The starting design was a 72-residue minibinder that laid two helices against a largely helical membrane protein from Micromonosporaceae.

Target: MILLTFAIVQAGLFYFAQSIALGAATQGVSAGRGYQADAAAGQRRASNFLNSVGVGLDDPQVTVIRTATEIRVTVTGHAVSVLPGLTWTVTKTAHGPIERPTTP

Starting binder: SLEEANRDLLALAEGFRGKLEKYLAKVQAENPDDEGEKANQRKDIARSKAEIALLSALISLVEASIVAVQNN

Predicted starting complex, target first:
């Protein structure tokens, strides 16, 4: 029973970390896809999200690639481990098209 | 010990939930003008609520584990 409890909790913490990472990546895409935005705007928004939540994803790293047509934000880090010595790596990427100028 | 591990895990999960609840309250208090930012806010709220629900389920599981250990 107790080992199953720890396994379920570990799976839940892994899922939670994935959700946090994806949330940060999505925030970065939202900020960085603007017509006059840049990769730095995406970086700042994703980092601000991670700092505002402050839990669930250890040692987060944000990578933003913005081209003429799309932005891609990747967030990596580690889920909290209930088992000493084990590392649970999380990587999530979000994509979005670069926003086109609104007429008029 | 096992009892200490369960209590530490409970405190961690409760702390995470508290942080997420504070974050959710902050996001819900925002009033963006832009439709794109409103859509982003809605997604953020929905994700945060799902995360809180997950943590609440984990807390319940750990609480049940603590009770089971005490009744052993």
């Amino acid at each position: 029973m107790i080992l199953l409890t720890f396994a379920i909790v570990q799976a839940g913490l892994f899922y939670f970390a994935q959700s946090i990472a994806l949330g940060a990546a999505t925030q970065g895409v939202s900020a960085g896809r603007g017509y006059q935005a840049d990769a730095a705007a995406g970086q700042r928004r994703a980092s601000n999200f991670l700092n505002s939540v402050g839990v669930g994803l250890d040692d987060p790293q944000v990578t933003v690639i913005r081209t003429a047509t799309e932005i891609r934000v990747t967030v990596t880090g580690h889920a909290v481990s209930v088992l000493p010595g084990l590392t649970w790596t999380v990587t999530k990427t979000a994509h979005g098209p670069i926003e086109r100028p609104t007429t008029p | 010990s096992l009892e200490e591990a369960n209590r530490d895990l409970l405190a961690l999960a409760e702390g995470f939930r508290g942080k997420l609840e504070k974050y959710l309250a902050k996001v819900q208090a925002e009033n963006p003008d832009d439709e794109g930012e409103k859509a982003n806010q809605r997604k953020d709220i929905a994700r945060s609520k799902a995360e809180i629900a997950l943590l609440s389920a984990l807390i319940s599981l750990v609480e049940a584990s603590i009770v089971a250990v005490q009744n052993n």

All structures and binding outcomes described here were computed, and none was tested by experiment.

The interface was mostly apolar. The binder's first helix set Leu2, Leu9, Phe16 and Tyr23 against hydrophobic target side chains, while its second lined up leucines 54, 55, 58 and 61 along the target helix from Thr5 to Phe16. Toward the turn between the binder's helices the contacts grew polar, engaging target Gln27, Arg45 and Ser52. Each variant was made by editing the best binder so far, the incumbent, and was compared with it.

The first variant had leucine in place of Ala13 and glutamine in place of Asn40, and was predicted to improve affinity. The leucine grazed target Val9 and Leu13, where alanine had made no lasting contact. Glutamine, one methylene longer than asparagine, exchanged a hydrogen bond to target Gln27 for one to Thr26 and rested against Ser30. Added reach at either site may have helped, and both edits were carried forward.

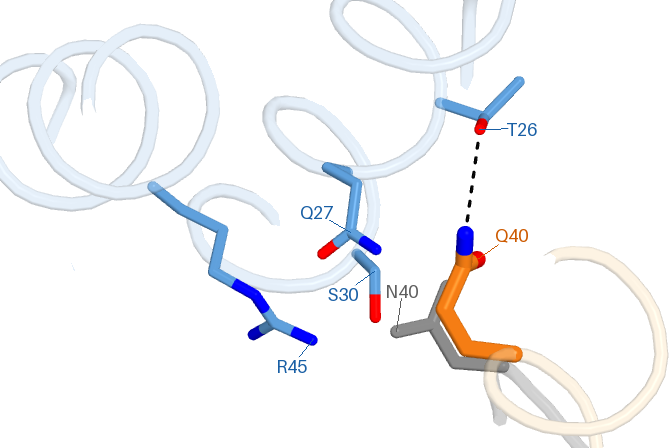
Glutamine in place of Asn40 beside target Thr26, Gln27, Ser30 and Arg45, with the old side chain gray, the new orange and target residues blue. Only one of the repeated predictions is pictured each time, with dashes for its possible hydrogen bonds; the discussion ignores those that don't recur across predictions.

With leucine in place of Gln40 and tyrosine in place of Leu58, computed binding was greatly weakened relative to the incumbent. Leu40 could not hydrogen-bond to target Thr26. Tyr58 added target Ile8 to its contacts with Val9 and Gly12, but binder Leu54 lost target Gly12 and Phe16. A glycine lets helices approach closely, and the ring may have propped them apart.

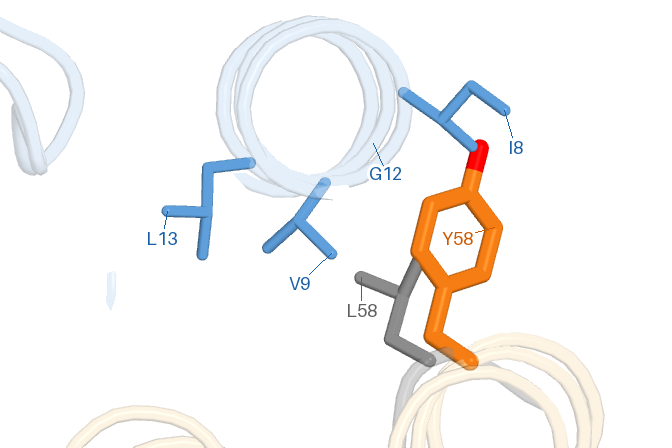
Tyrosine in place of Leu58, beside target Ile8, Val9, Gly12 and Leu13.

A variant with leucine in place of Ala5 and tyrosine in place of Glu51 fell far short of the incumbent in modelled binding. Leu5 settled on target Phe6, and Tyr51 reached target Ile20 while hydrogen-bonding to the backbone of Ser19. Farther away, however, binder Glu37 lost its salt bridge and Gln40 its contacts, which suggests that the added bulk unsettled the polar end.

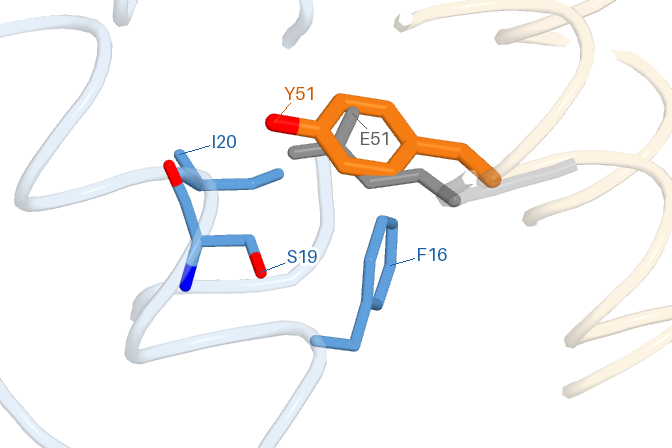
Tyrosine in place of Glu51, beside target Phe16, Ser19 and Ile20.

For isoleucine in place of Lys19 and lysine in place of Tyr23, the predicted verdict was a severely impaired binder. Lys19 had lain against target Val55, and Tyr23 had covered target Phe49, Ser52 and Val53. The variant could not be placed reliably, so its contacts are unknown, but trading a ring for a charge on that mostly apolar patch was a plausible cost.

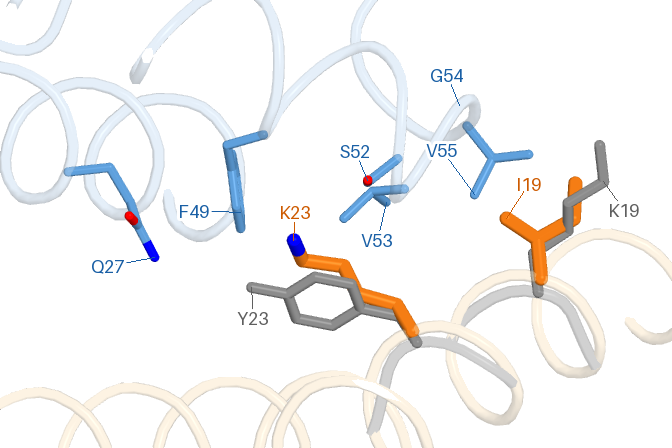
Lysine in place of Tyr23 and isoleucine in place of Lys19, laid onto the incumbent's pose near target Phe49, Ser52, Val53 and Val55.

Asparagine in place of Leu2, with tyrosine in place of Phe16, left predicted affinity about where it was. Asn2 still met target Ile2, and Tyr16 kept target Leu13, Phe16 and Val55 while losing Val80. Elsewhere binder Tyr23 gained a hydrogen bond to target Gln27, and the salt bridge to target Arg45 lapsed. Gains and losses may have cancelled, and the incumbent stayed.

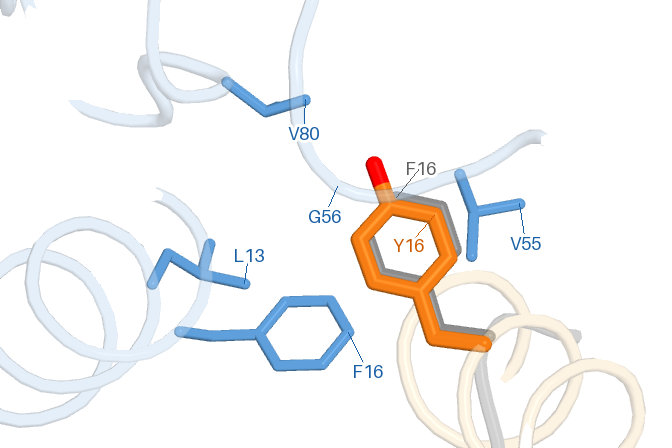
Tyrosine in place of binder Phe16, beside target Leu13, Phe16, Val55 and Val80.

With tryptophan in place of Leu20 and tyrosine in place of Arg47, computed binding was much weaker than the incumbent's. Leu20 had touched target Phe16, and Arg47 had stretched across target Gly23 and Phe49. No dependable arrangement emerged, so crowding by the two rings remains a conjecture.

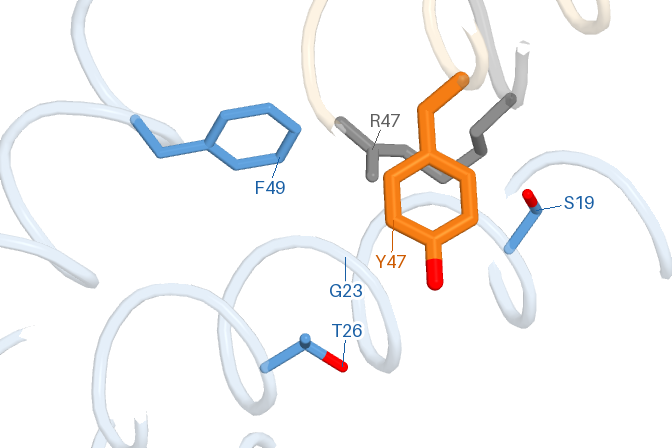
Tyrosine in place of Arg47, with target Ser19, Gly23, Thr26 and Phe49.

The variant bearing arginine in place of Phe16 and tryptophan in place of Tyr23 underperformed the incumbent by a wide margin in modelled binding. Trp23 kept the tyrosine's partners and added a hydrogen bond to target Ser52. Arg16 held target Val55 and Val80 but let go of Leu13 and Phe16. A charge in this hydrophobic cluster was probably costly, although the tryptophan may have contributed.

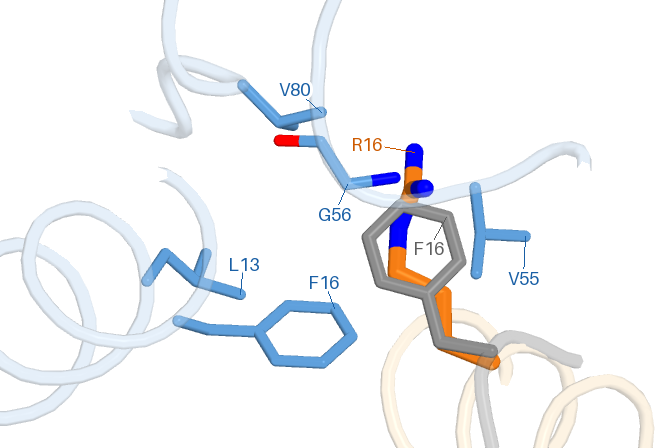
Arginine in place of binder Phe16, beside target Leu13, Phe16, Val55 and Val80.

Tryptophan in place of Tyr23, now with isoleucine in place of Leu54, was predicted to give an impaired binder. Trp23 again covered target Phe49, Ser52 and Val53, but binder Arg47 lost its hold on that phenylalanine. Whereas Leu54 had spanned target Gly12, Tyr15 and Phe16, isoleucine reached only Tyr15. Branching nearer the backbone may have suited this spot less well.

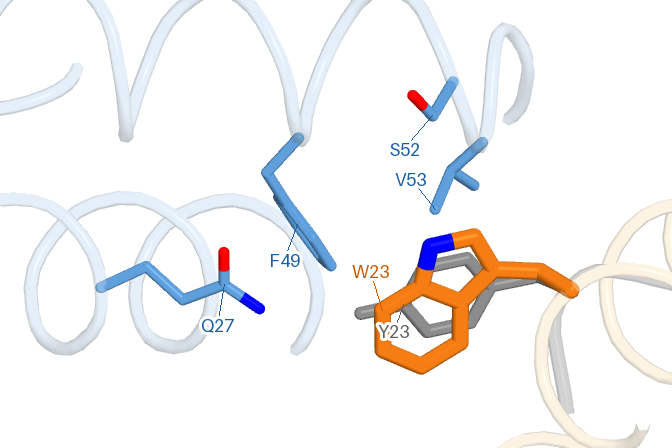
Tryptophan in place of Tyr23, beside target Gln27, Phe49, Ser52 and Val53.

Asparagine in place of Lys19, with proline in place of Arg47, sharply weakened predicted affinity. The original long side chains had reached target Val55, Gly23 and Phe49, whereas the variant found no trustworthy placement. Proline lacks the backbone hydrogen that a helix relies on and may have distorted the second helix, while asparagine offers less apolar surface than lysine.

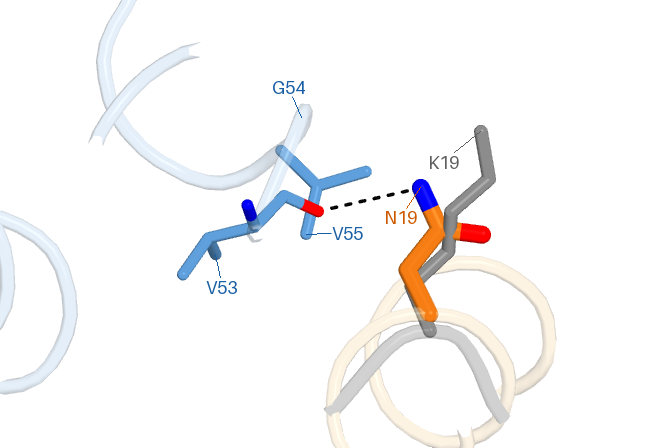
Asparagine in place of Lys19, with target Val53, Gly54 and Val55.

With tyrosine in place of both Asn6 and Glu37, computed binding was essentially unchanged. Tyr6 lay against target Thr5 and Phe6, where asparagine had only brushed the latter. Tyr37 stayed against target Arg45 but could not form a salt bridge. Better packing at one site may have offset the lost charge pair at the other, and neither edit was kept.

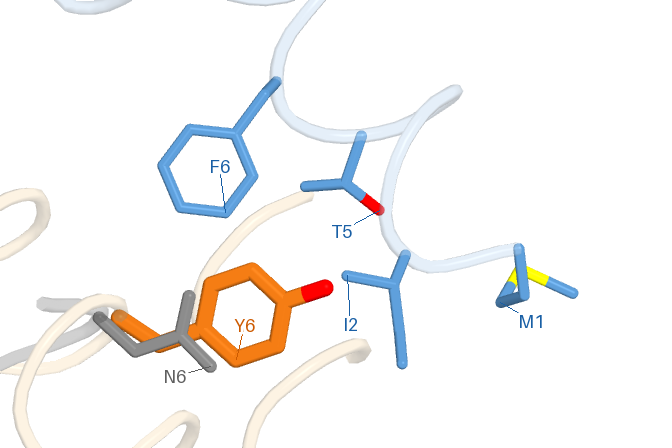
Tyrosine in place of Asn6, beside target Met1, Ile2, Thr5 and Phe6.

A variant with histidine in place of Gln40 and phenylalanine in place of Leu61 trailed the incumbent in modelled binding. His40 gave up the hydrogen bond to target Thr26 and scarcely reached Ser30. Phe61 met the same target residues as leucine, Thr5 and Ile8. Either ring may have fitted poorly, despite some contacts gained along the binder's first helix.

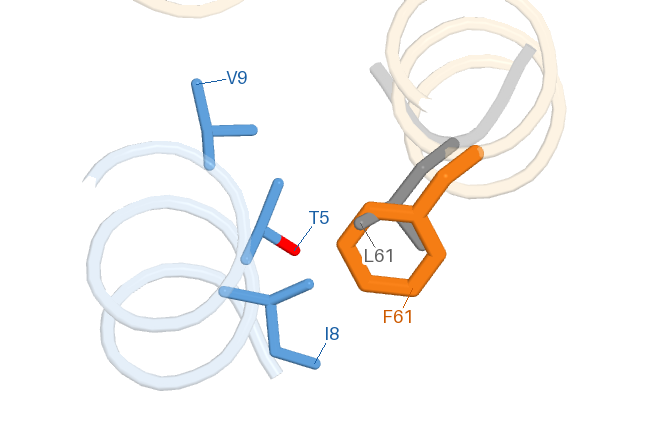
Phenylalanine in place of Leu61, beside target Thr5, Ile8 and Val9.

For leucine in place of Arg47 and valine in place of Glu51, the computed verdict was a far poorer binder. Arg47 had covered target Gly23 and Phe49, and Glu51 had touched target Phe16 and hydrogen-bonded to Ser19. The new complex was too uncertain to read, but shorter apolar side chains presumably sacrificed both reach and the hydrogen bond.

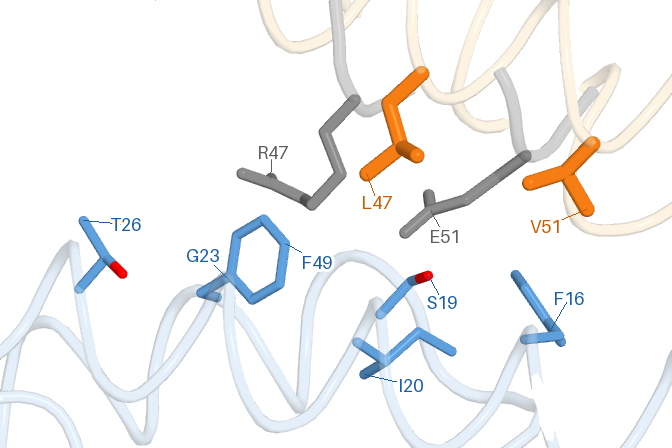
Leucine in place of Arg47 and valine in place of Glu51, with target Phe16, Ser19, Gly23 and Phe49.

Leucine in place of Asn6, with glutamate in place of Lys43, improved predicted affinity. Leu6 turned a glancing contact with target Phe6 into proper packing, and Glu43 lightly touched target Thr26, where lysine had no steady partner. Binder Lys26 and Ser65 gained hydrogen bonds to target Ser52 and Thr5, respectively. Covering an aromatic ring with leucine is a plausible benefit, though the edits were not tested apart. This variant became the incumbent.

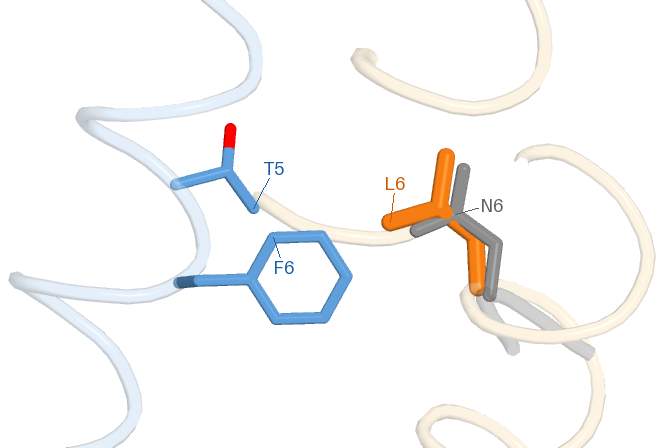
Leucine in place of Asn6, beside target Thr5 and Phe6.

With aspartate in place of Leu2 and valine in place of Leu20, computed binding improved relative to the new incumbent. Asp2 kept target Ile2 but lost Phe6, and Val20 still met target Phe16, so the edited sites do not explain the gain. Binder Leu6 and Leu13 now packed against target Ile2 and Val9, respectively, while binder Val69 left Ile2, perhaps reflecting a small resettling. Both edits were carried forward.

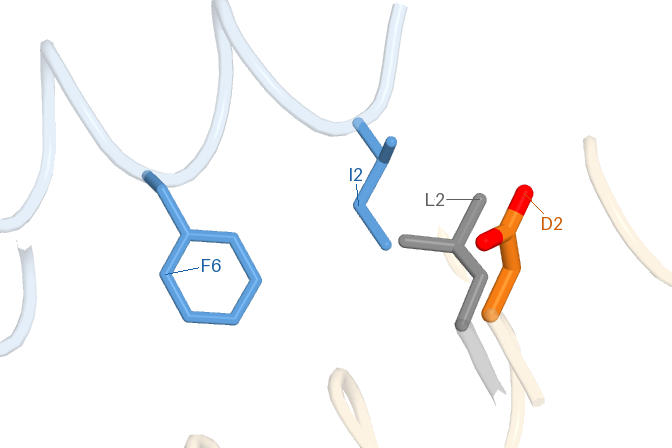
Aspartate in place of Leu2, beside target Ile2 and Phe6.

The variant with methionine in place of Leu6 and isoleucine in place of Leu61 roughly paralleled the incumbent in modelled binding. Leu6 had touched target Ile2, Thr5 and Phe6, but methionine kept only Ile2, and Ile61 merely skimmed target Thr5 and Ile8. The thinner contacts do not account for the tie, and the incumbent was retained.

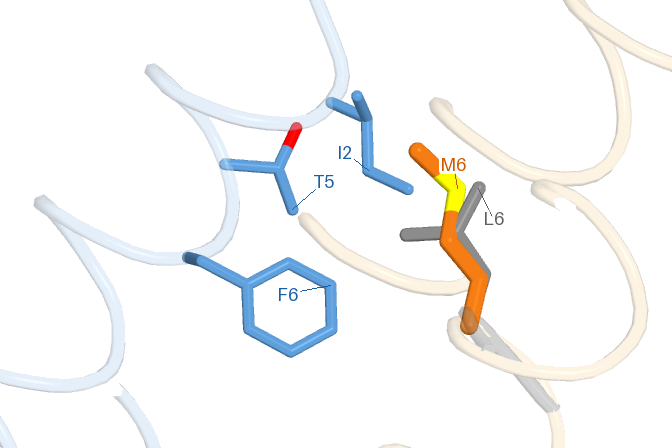
Methionine in place of Leu6, beside target Ile2, Thr5 and Phe6.

Asparagine in place of Ala29 and leucine in place of Gln40 were predicted to give an equivalent binder, and were not adopted. Position 29 had no steady target contact either way. Leu40 lost the hydrogen bond but preserved packing against target Thr26, Gln27 and Ser30. That bond thus seemed dispensable, pointing to Tyr58 as the likelier liability in the earlier Leu40 variant.

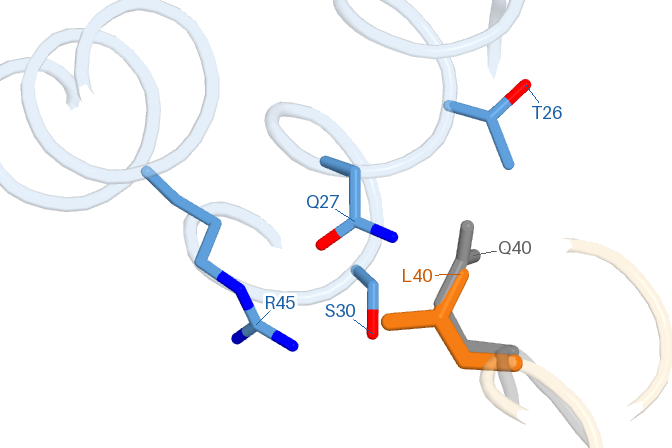
Leucine in place of Gln40, beside target Thr26, Gln27, Ser30 and Arg45.

Glutamate in place of Gln40, with valine in place of Leu61, left predicted affinity much as it was. Glu40 abandoned target Thr26, Gln27 and Ser30 for a salt bridge with Arg45, which binder Glu37 lost, so the charge pair simply moved. The smaller Val61 kept target Ile8 but not Thr5. Neither edit was kept.

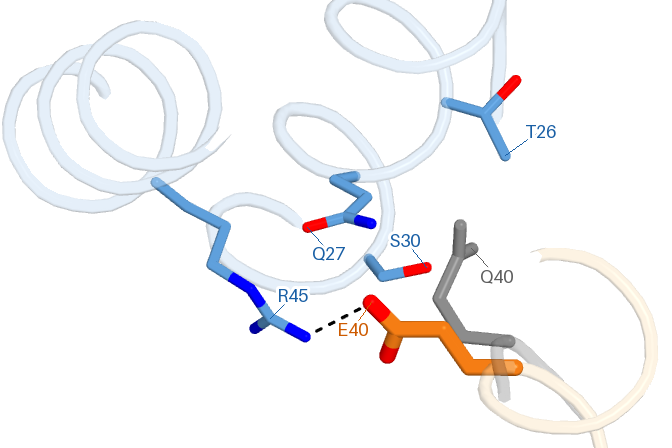
Glutamate in place of Gln40, beside target Thr26, Gln27, Ser30 and Arg45.

With alanine in place of Leu6 and phenylalanine in place of Leu58, computed binding was weakened relative to the incumbent. Alanine retained only faint contact with target Ile2 and Phe6. Phe58, like tyrosine before it, added target Ile8 while binder Leu54 lost target Gly12. The repetition suggests that a ring was too bulky here, though the reduced packing at position 6 may also have mattered.

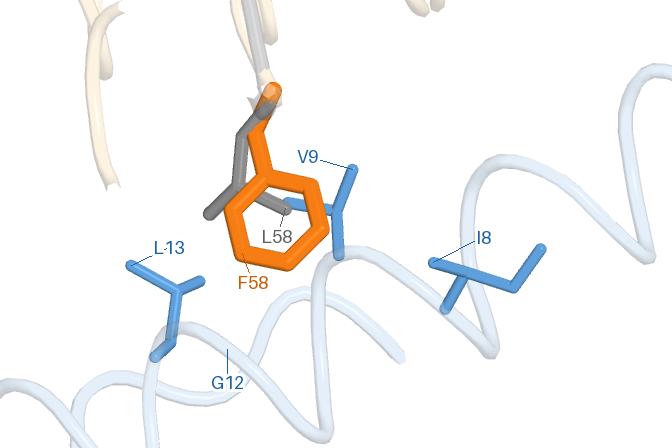
Phenylalanine in place of Leu58, beside target Ile8, Val9, Gly12 and Leu13.

A variant with isoleucine in place of Asp2 and lysine in place of Leu13 greatly underperformed the incumbent in modelled binding. The two positions kept their target partners, Ile2 and Val9, although binder Leu6 slipped off target Ile2 and binder Ser65 lost packing against target Thr5. Since position 2 had accommodated leucine before, the likelier cause was lysine's charge against an apolar surface.

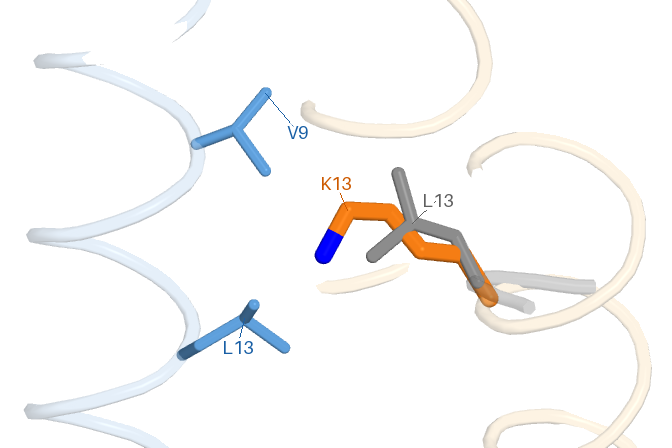
Lysine in place of binder Leu13, beside target Val9 and Leu13.

The best design overall therefore differed from the start by carrying Asp2, Leu6, Leu13, Val20, Gln40 and Glu43. Its predicted binding was far better than that of the starting design, and its interface was modelled with confidence.

Final binder: SDEEALRDLLALLEGFRGKVEKYLAKVQAENPDDEGEKAQQREDIARSKAEIALLSALISLVEASIVAVQNN

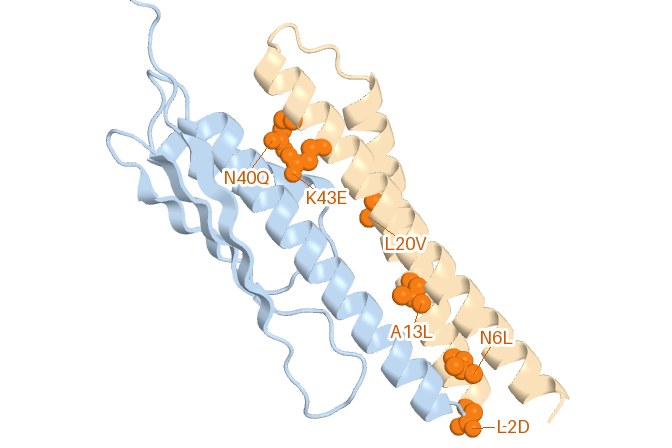
The whole final complex, with the target pale blue, the binder pale orange and side chains that differ from the start shown as orange spheres.

For this target, the predictions favored a continuous apolar face of moderate bulk. Binder leucines 6, 9, 13, 54, 55 and 58, with Val20, covered the target helix from Ile2 to Phe16. Aromatic rings suited binder position 16, against target Leu13, Phe16 and Val55, and position 23, where tyrosine covered target Phe49 and Val53. Long side chains at binder Lys19, Arg47 and Glu51 supplied reach, while Lys26, Glu37 and Asp44 made polar links to target Ser52, Arg45 and Gln27. Binder positions 2, 40 and 61 were more forgiving: position 2 accepted small polar residues, 40 took glutamine, leucine or glutamate, and 61 tolerated other aliphatic side chains.

Because the edits came in pairs, the cautions are inferences. The predictions disfavored positive charge at binder positions 13, 16 and 23, rings at 58 opposite target Gly12, tryptophan at 20 or 23, isoleucine at 54, and every replacement tried for Lys19, Arg47 or Glu51. They favored side chains that filled their own site while leaving neighboring residues seated on the target.